# Mutating a minibinder against a DUF4265 domain-containing protein

The binder covered a patch of β-sheet and neighbouring loops, one of them rich in acidic residues, on a DUF4265 domain-containing protein from Streptosporangiaceae. All structures and outcomes were computed, with each verdict resting on a modelled interface rather than an experiment.

Target sequence: MTVSDRVKVLFHLDRDEDGWPPVGAESVWGELTEDPHVVRLANVPFFVCGVAWGDEVRIRQADAGGLREYESLVRESGHSTVRIVFHDEACVAEVRARLADLGCDWEGVSAFPNLIAVNIPSELPYGRLRAWLDENRAAGLFDFEEGCISDRHRAAWQQVNQ

Starting binder sequence: GVIYDDDETIVFEPPDEDSPDGYLYIYLGDIVFEFDLKKLRRPMQLLLAYFVLSEVYPDVKDYEDFLDFLDELRELAQ

The two are predicted to dock like this:
């Protein structure tokens, strides 16, 4: 795979009753597949819900070479996404290190260090991570939101929390 | 809309007939944040708005300044 095999997929974001998320669209990098209408996501989504890194998504292009717009999910990778907003920038480095120790990846925006998008690999038990997230929210370190919890993680989490 | 900074990154759009709530738009890098002033209530929404605004608006130095600014915009959106 080369840089020329990477494309952007545009997601138009639906806002809930509270106007969340505060962004109307988000582009996520993806890798071309053998099917020209299917792209495999290669970024951790920040605001889009219902998709995660590695998901294969169907796209629509009005014209060849035109904008690739998200249409639907084709295949779930099994990864999950959460997003974290920190109350204090001083906590970000420690939390990032802890996430790495737990086996997660994260992405940030250099201009806005208080927001990160976290990828939770499909093989990582979600229940322990979720408990840790809940503890830190209760302690006032950050708030968080589940962007996409895969069927794999949801099933495993429900078994632990029964 | 009402512009609060020289770089035109902080824009208040007052209510009109098609958009009754009023909006705060913040341009940060390639991202346009759009905050509905009547619906900005959840802690995560408020924290995000605060941090996004504070990145570009020096008059907002802490959360109390942010809440004062938000109150001002909400009064203007009445």
């Amino acid at each position: 795979m080369t840089v020329s095999d990477r494309v952007k997929v545009l997601f138009h974001l639906d806002r809930d009753e509270d106007g969340w998320p505060p962004v109307g669209a988000e582009s996520v990098w993806g890798e071309l597949t053998e099917d020209p209408h299917v792209v495999r996501l290669a970024n951790v989504p920040f605001f889009v819900c219902g998709v995660a890194w590695g998901d294969e998504v169907r796209i629509r292009q009005a014209d060849a070479g035109g904008l690739r717009e998200y249409e639907s999910l084709v295949r779930e990778s099994g990864h999950s996404t959460v997003r974290i907003v920190f109350h204090d920038e001083a906590c970000v480095a420690e939390v990032r290190a802890r996430l790495a120790d737990l086996g997660c990846d994260w992405e940030g925006v250099s201009a806005f260090p208080n927001l990160i998008a976290v990828n939770i690999p499909s093989e990582l038990p979600y229940g322990r991570l979720r408990a840790w997230l809940d503890e830190n929210r209760a302690a006032g370190l950050f708030d968080f939101e589940e962007g996409c919890i895969s069927d794999r993680h949801r099933a495993a989490w429900q078994q632990v929390n029964q | 809309g009402v512009i609060y900074d020289d770089d035109e990154t902080i824009v208040f759009e007052p209510p009109d007939e098609d958009s009754p709530d009023g909006y705060l738009y913040i341009y940060l890098g390639d991202i346009v944040f759009e905050f509905d002033l009547k619906k900005l209530r959840r802690p995560m929404q408020l924290l995000l708005a605060y941090f996004v605004l504070s990145e570009v608006y020096p008059d907002v130095k802490d959360y109390e300044d942010f809440l004062d600014f938000l109150d001002e915009l909400r009064e203007l959106a009445q």

The binder's third strand ran beside target Pro22 and Val23, and the following loop faced target Asp16 and Asp18. Its first helix lay across target Trp20, Val85 and Phe112. Each mutant was made from, and compared with, the best design so far, called the parent sequence.

## E34M/L48Q

E34M/L48Q was a predicted loss. In the parent, strand residue Glu34 formed a salt bridge with target Arg15, and helix residue Leu48 touched target Trp20, Pro22 and Phe47. The mutant could not be placed reliably, but losing the charge or burying a polar amide may have hurt.

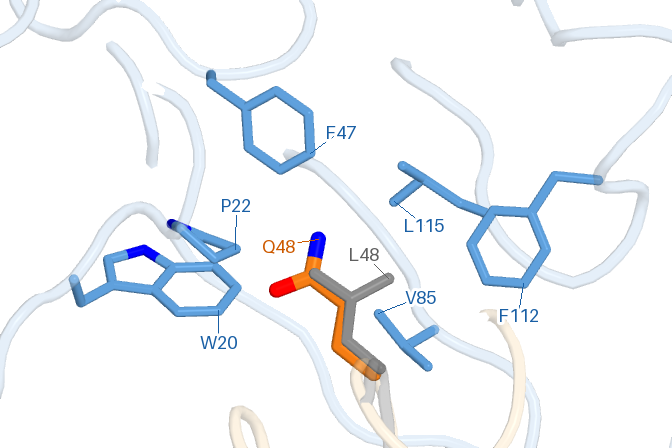
L48Q overlaid on the parent pose, with the old side chain gray, the new one orange, and target residues including Trp20, Pro22 and Phe47 blue. Here and below, any dashes link polar atoms that lie close in one sampled model; a bond that most other predictions lack is treated as absent in the text.

## V32I/V52I

V32I/V52I underperformed in silico. Binder Val32 had only grazed target Pro22 and Val23 from the strand, while Val52 met target Phe112 from the helix. No dependable pose emerged, and these contacts did not explain why such small additions mattered.

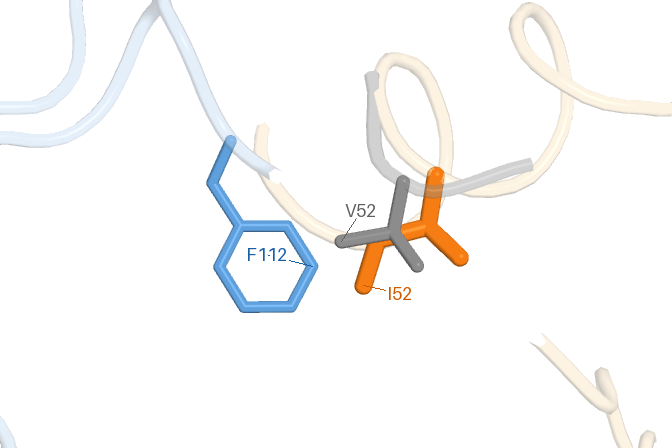
V52I beside target Phe112.

## E34K/F35Y/Q45R

E34K/F35Y/Q45R was a poorer predicted binder, of uncertain placement. Lys34 reversed the charge facing target Arg15, Tyr35 added a hydroxyl near target Pro22, and Arg45 replaced a helix glutamine hydrogen-bonded to the backbone of target Asp18. Charge repulsion was one plausible cause.

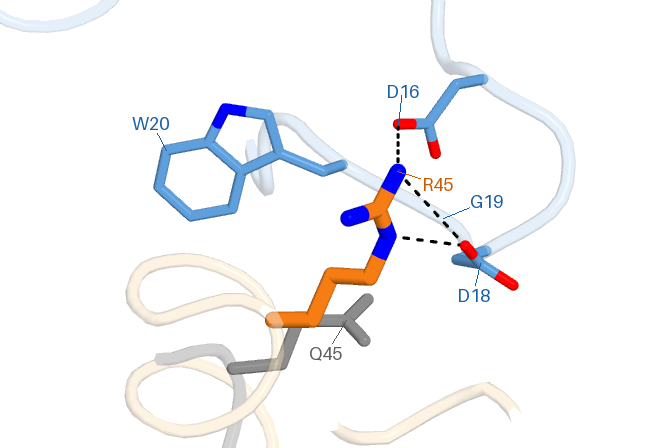
Q45R with target Asp16, Asp18, Gly19 and Trp20.

## F35Y/Q45H

F35Y/Q45H gave a predicted gain and became the parent sequence. Tyr35 kept the contact with target Pro22. His45 stayed against target Trp20 but hydrogen-bonded to Glu145 instead of Asp18, while binder Arg42 lost its salt bridge to target Asp16. An imidazole may suit a site between an indole and a carboxylate, although neither mutation was tested alone.

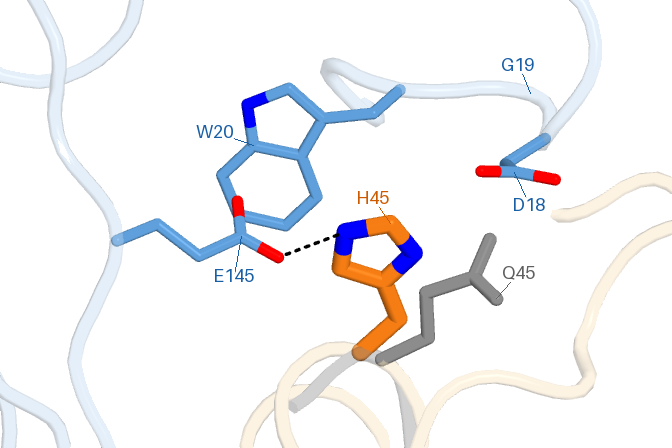
Q45H with target Asp18, Trp20 and Glu145.

## D36N/H45W/F51N

A large predicted loss followed D36N/H45W/F51N, leaving no trustworthy pose. Binder Asp36 had lacked steady contacts, so the likelier causes were replacing His45, the partner of target Glu145, or removing the helix's Phe51 ring from target Val85, Phe86 and Asn114.

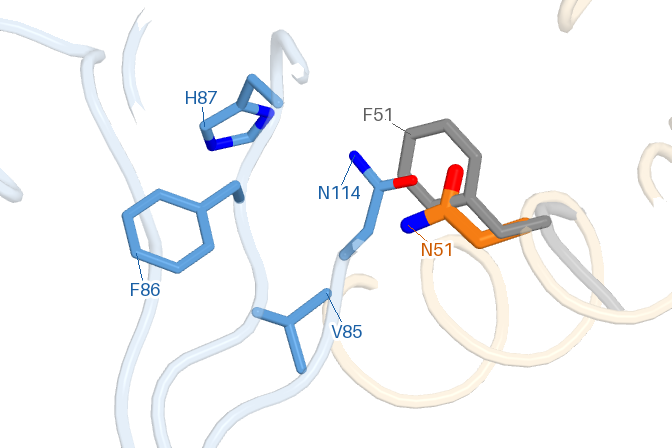
F51N with target Val85, Phe86, His87 and Asn114.

## L48E/F51Q

L48E/F51Q underperformed severely in silico. Both helix residues had supplied nonpolar surface, Leu48 to target Trp20 and Phe51 around target Val85. The new arrangement was unresolved, but a carboxylate would probably be costly to bury beside the tryptophan.

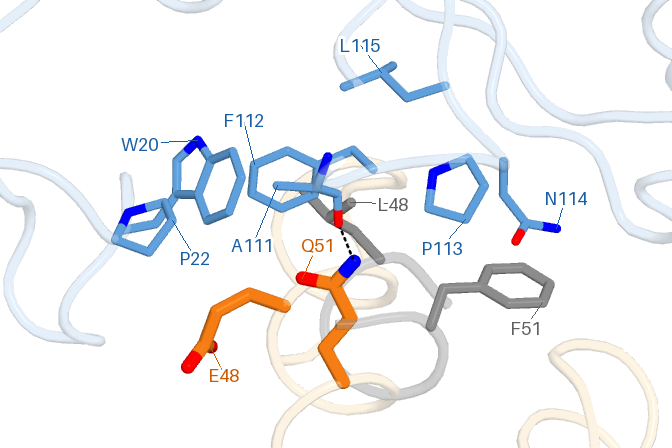
L48E/F51Q with target Trp20, Pro22, Phe112 and Asn114.

## Y35L/L47E

Y35L/L47E was a far poorer predicted binder and had no reliable pose. It removed the binder's aromatic ring from target Pro22 and put a charge where Leu47, on the helix, had covered target Val85 and His87. Either change could have disrupted packing.

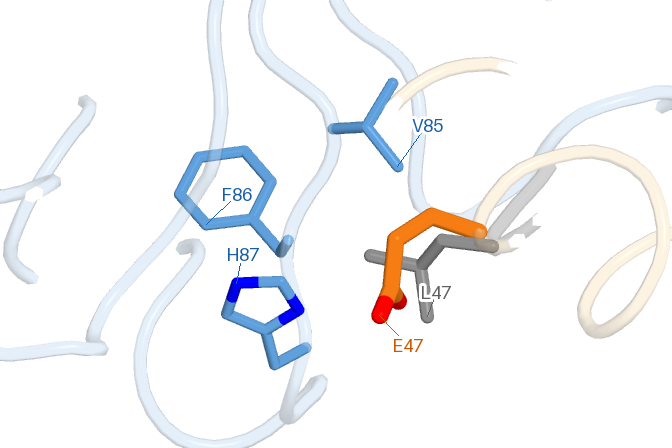
L47E with target Val85, Phe86 and His87.

## F33Y/M44G

F33Y/M44G produced a large predicted loss. Strand residue Phe33 had nestled among target Pro22, Val23 and Phe112, while helix residue Met44 spanned target Arg83, Val85 and Asp143 to Glu145. The mutant's position was uncertain. Glycine presumably emptied that site and loosened the helix, and the tyrosine hydroxyl may have suited its nonpolar surroundings poorly.

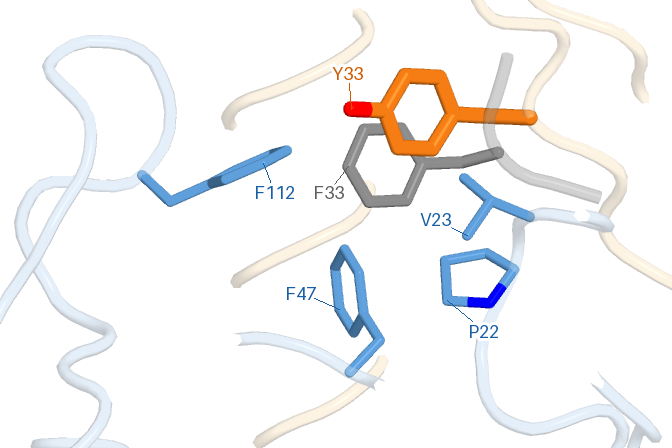
F33Y with target Pro22, Val23, Phe47 and Phe112.

## V32I/K39Q/H45K

In silico, V32I/K39Q/H45K greatly underperformed and could not be positioned with confidence. Binder Val32 had been peripheral, but Lys39 had rested on target Asp18 and Gly19. Glutamine removed a positive charge by that acidic loop, and flexible Lys45 may have failed to reproduce histidine's fit against target Trp20 and Glu145.

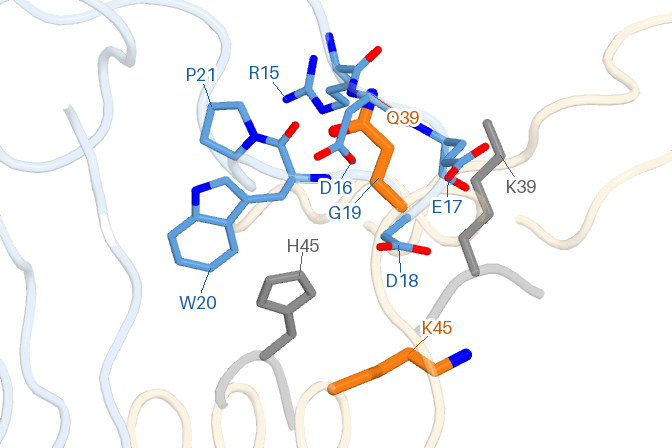
K39Q/H45K overlaid on the parent pose, with target Arg15 through Pro21.

## V32M/E34G/M44W

V32M/E34G/M44W was a much poorer predicted binder, with no settled pose. Beyond the peripheral change at binder position 32, glycine removed the salt bridge to target Arg15 and may have weakened backbone pairing with target Pro22. Tryptophan was possibly too bulky for the site Met44 had filled.

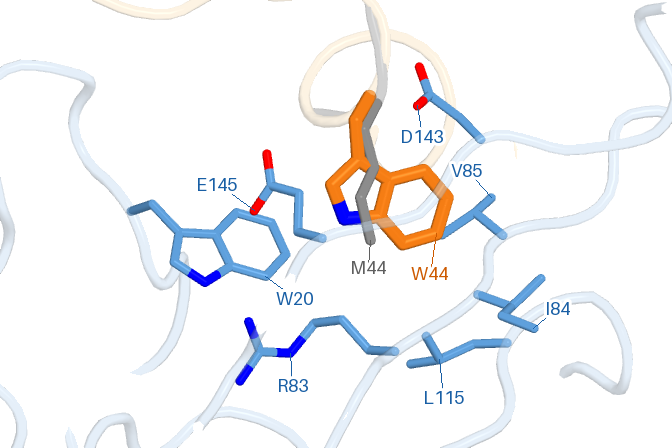
M44W overlaid on the parent pose, with target Trp20, Arg83, Val85 and Glu145.

## M44W/L47P

M44W/L47P brought a large predicted loss. Both binder positions had touched target Val85, and their new contacts could not be established. Proline lacks the amide hydrogen that a helix needs, so distortion was as plausible a cause as crowding by tryptophan.

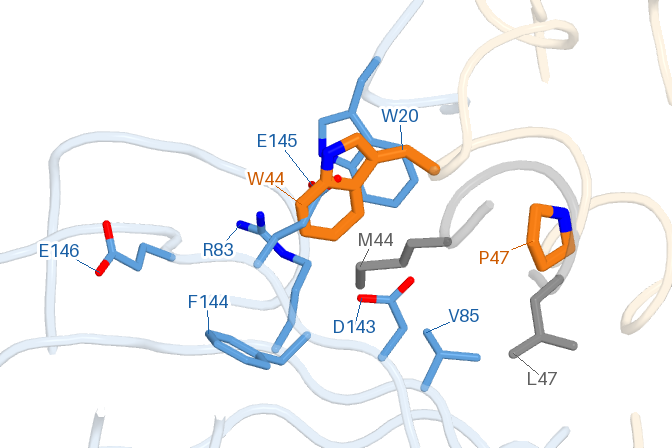
M44W/L47P overlaid on the parent pose, with target Trp20, Arg83, Val85 and Asp143.

## S19E/L48F

S19E/L48F outperformed the parent sequence in silico, and both mutations were carried forward. Whereas Leu48 had touched only target Trp20 in this parent, Phe48 also reached target Pro22, Phe47, Phe112 and Leu115, although binder Leu28 and Val52 lost contact with Phe112. Binder loop position 19 made no steady contact before or after, so fuller occupation of the hydrophobic pocket was the likelier explanation.

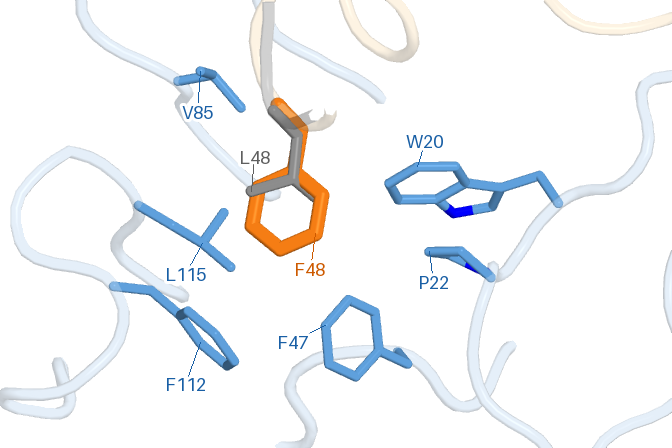
L48F with target Trp20, Pro22, Phe47, Phe112 and Leu115.

## R41Y/P43K

The outcome of R41Y/P43K was a predicted loss. In the binder loop, Tyr41 replaced a salt bridge to target Asp18 with a hydrogen bond and packing, and Arg42 lost its salt bridge to target Glu145. Lys43, like the proline, only brushed target Asp143. Weaker charge pairing may have been responsible.

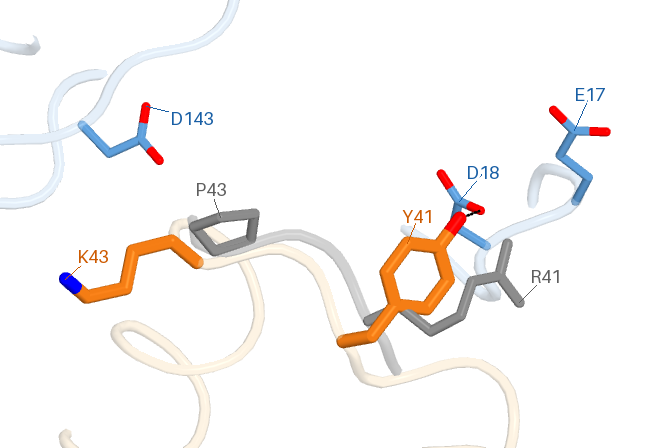
R41Y/P43K with target Glu17, Asp18 and Asp143.

## L47A/F51D

L47A/F51D underperformed heavily in silico. Ala47 kept target Val85 but lost His87, and Asp51 left both, hydrogen-bonding to target Asn114 and the Leu115 backbone. The binder shifted, gaining contacts at its amino terminus but losing the backbone bond from Glu34 to target Pro22. The new bonds apparently could not compensate.

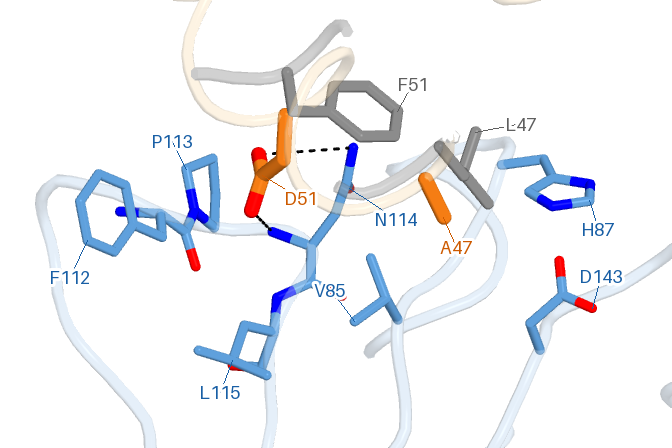
L47A/F51D with target Val85, His87, Asn114 and Leu115.

## M44F/L47Y

M44F/L47Y was a poorer predicted binder. Phe44 added contacts with target Trp20 and Ile84, and Tyr47 retained target Val85 and His87, but the pose shifted and binder Lys39 left target Gly19. The contacts offered no clear explanation, though two larger neighbours on one helix face may have been hard to accommodate.

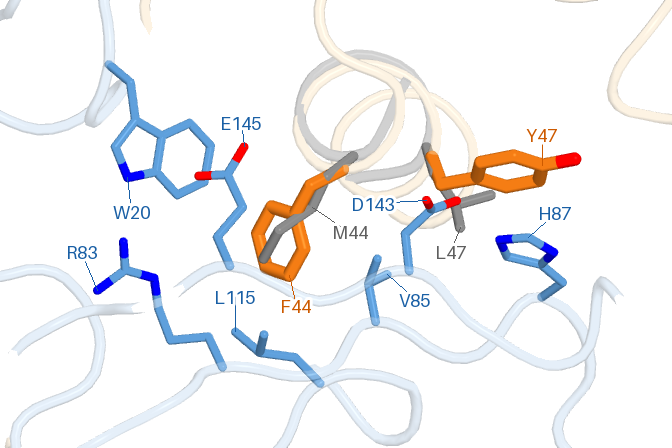
M44F/L47Y with target Trp20, Arg83, Val85 and His87.

## V2I/M44F/F51H

V2I/M44F/F51H was a better predicted binder and became the parent sequence. Phe44 again added target Trp20 and Ile84, this time keeping its backbone hydrogen bond to target Asp143. His51 traded packing against target Val85 and His87 for hydrogen bonds to Asn114 and the Phe86 backbone. Binder Leu28 and Val52 regained target Phe112, while Ile2 made no steady contact. Either helix mutation, or both, could have produced the gain.

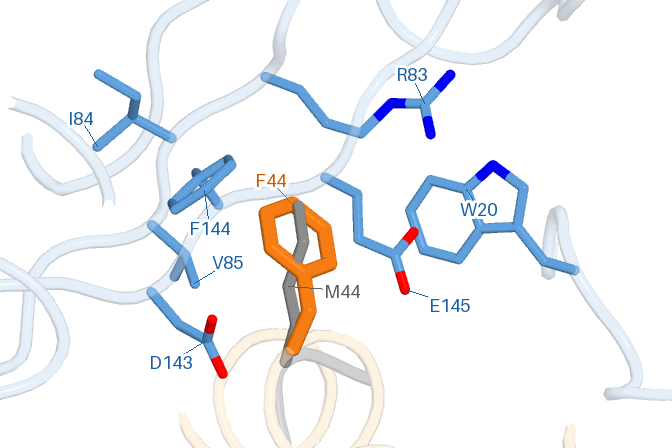
M44F with target Trp20, Arg83, Ile84, Val85 and Asp143.

## D5L/P14L/Y63E

D5L/P14L/Y63E was roughly neutral in silico and was not retained. Binder loop positions 5 and 14 still had no steady target partners. Glu63, on the second helix, gained a hydrogen bond to target His87 without evident net benefit.

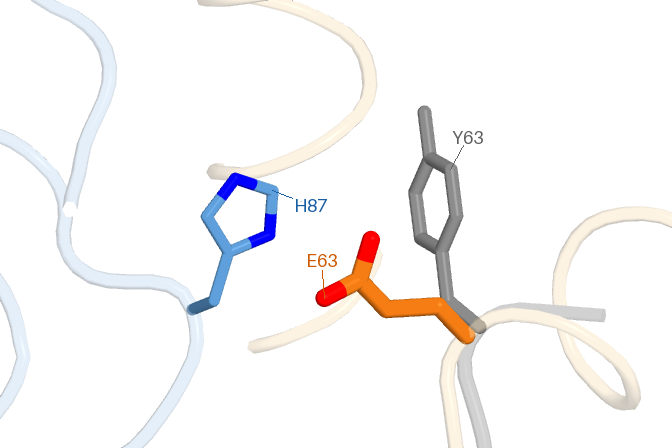
Y63E beside target His87.

## H45S/E55K

H45S/E55K resulted in a large predicted loss. Ser45 scarcely reached target Trp20 and lost the bond to Glu145, while Lys55, on the first helix, exchanged packing against target Phe112 for a hydrogen bond to the Ala111 backbone. Binder Arg42 regained target Asp16 and Trp20, but this apparently did not offset the lost contacts.

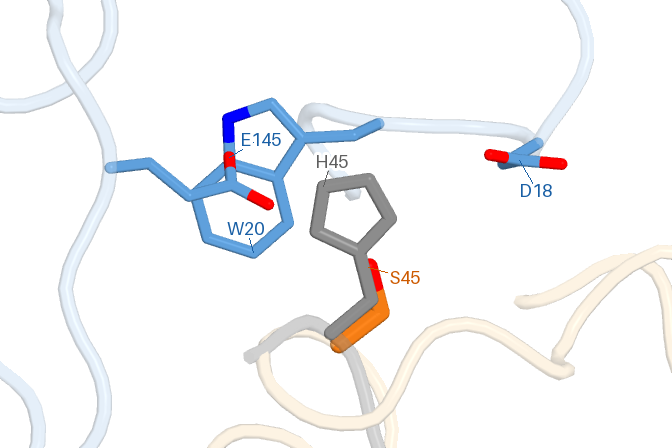
H45S with target Asp18, Trp20 and Glu145.

## The final design

The best design, V2I/S19E/F35Y/M44F/Q45H/L48F/F51H, was a far better predicted binder than the starting sequence and had a confidently modelled interface.

Final sequence: GIIYDDDETIVFEPPDEDEPDGYLYIYLGDIVFEYDLKKLRRPFHLLFAYHVLSEVYPDVKDYEDFLDFLDELRELAQ

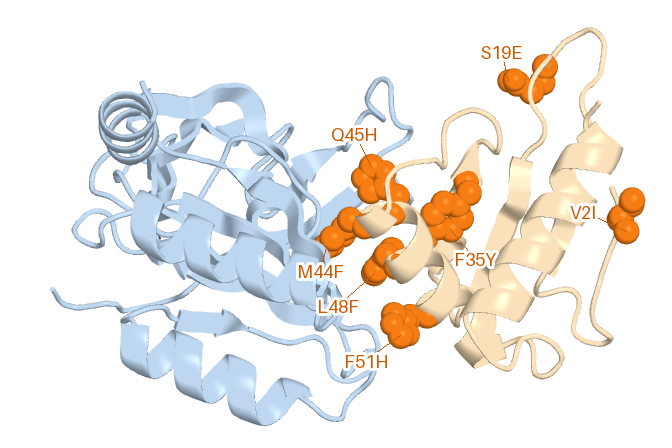
The final complex, with the target pale blue, the binder pale orange and the side chains that differ from the start as orange spheres.

## What the target wanted from a binder

The predictions favored a helix face with phenylalanine at binder position 44, over the target sheet, and at 48, in the pocket by target Trp20 and Phe47. Leucine was preferred at binder position 47, and histidine, which can both pack and hydrogen-bond, at 45 and 51. Alongside the helix, they favored aromatic binder residues at 33 and 35 against target Pro22, glutamate at 34 facing target Arg15, and a basic loop near target Asp18.

Mutants fared worse with acidic residues at binder positions 47, 48 or 51, glycine or proline within the helix face, tryptophan at 44 or 45, or lost salt bridges at 34 or 41. Because every mutant combined changes, these preferences for individual positions remained inferences.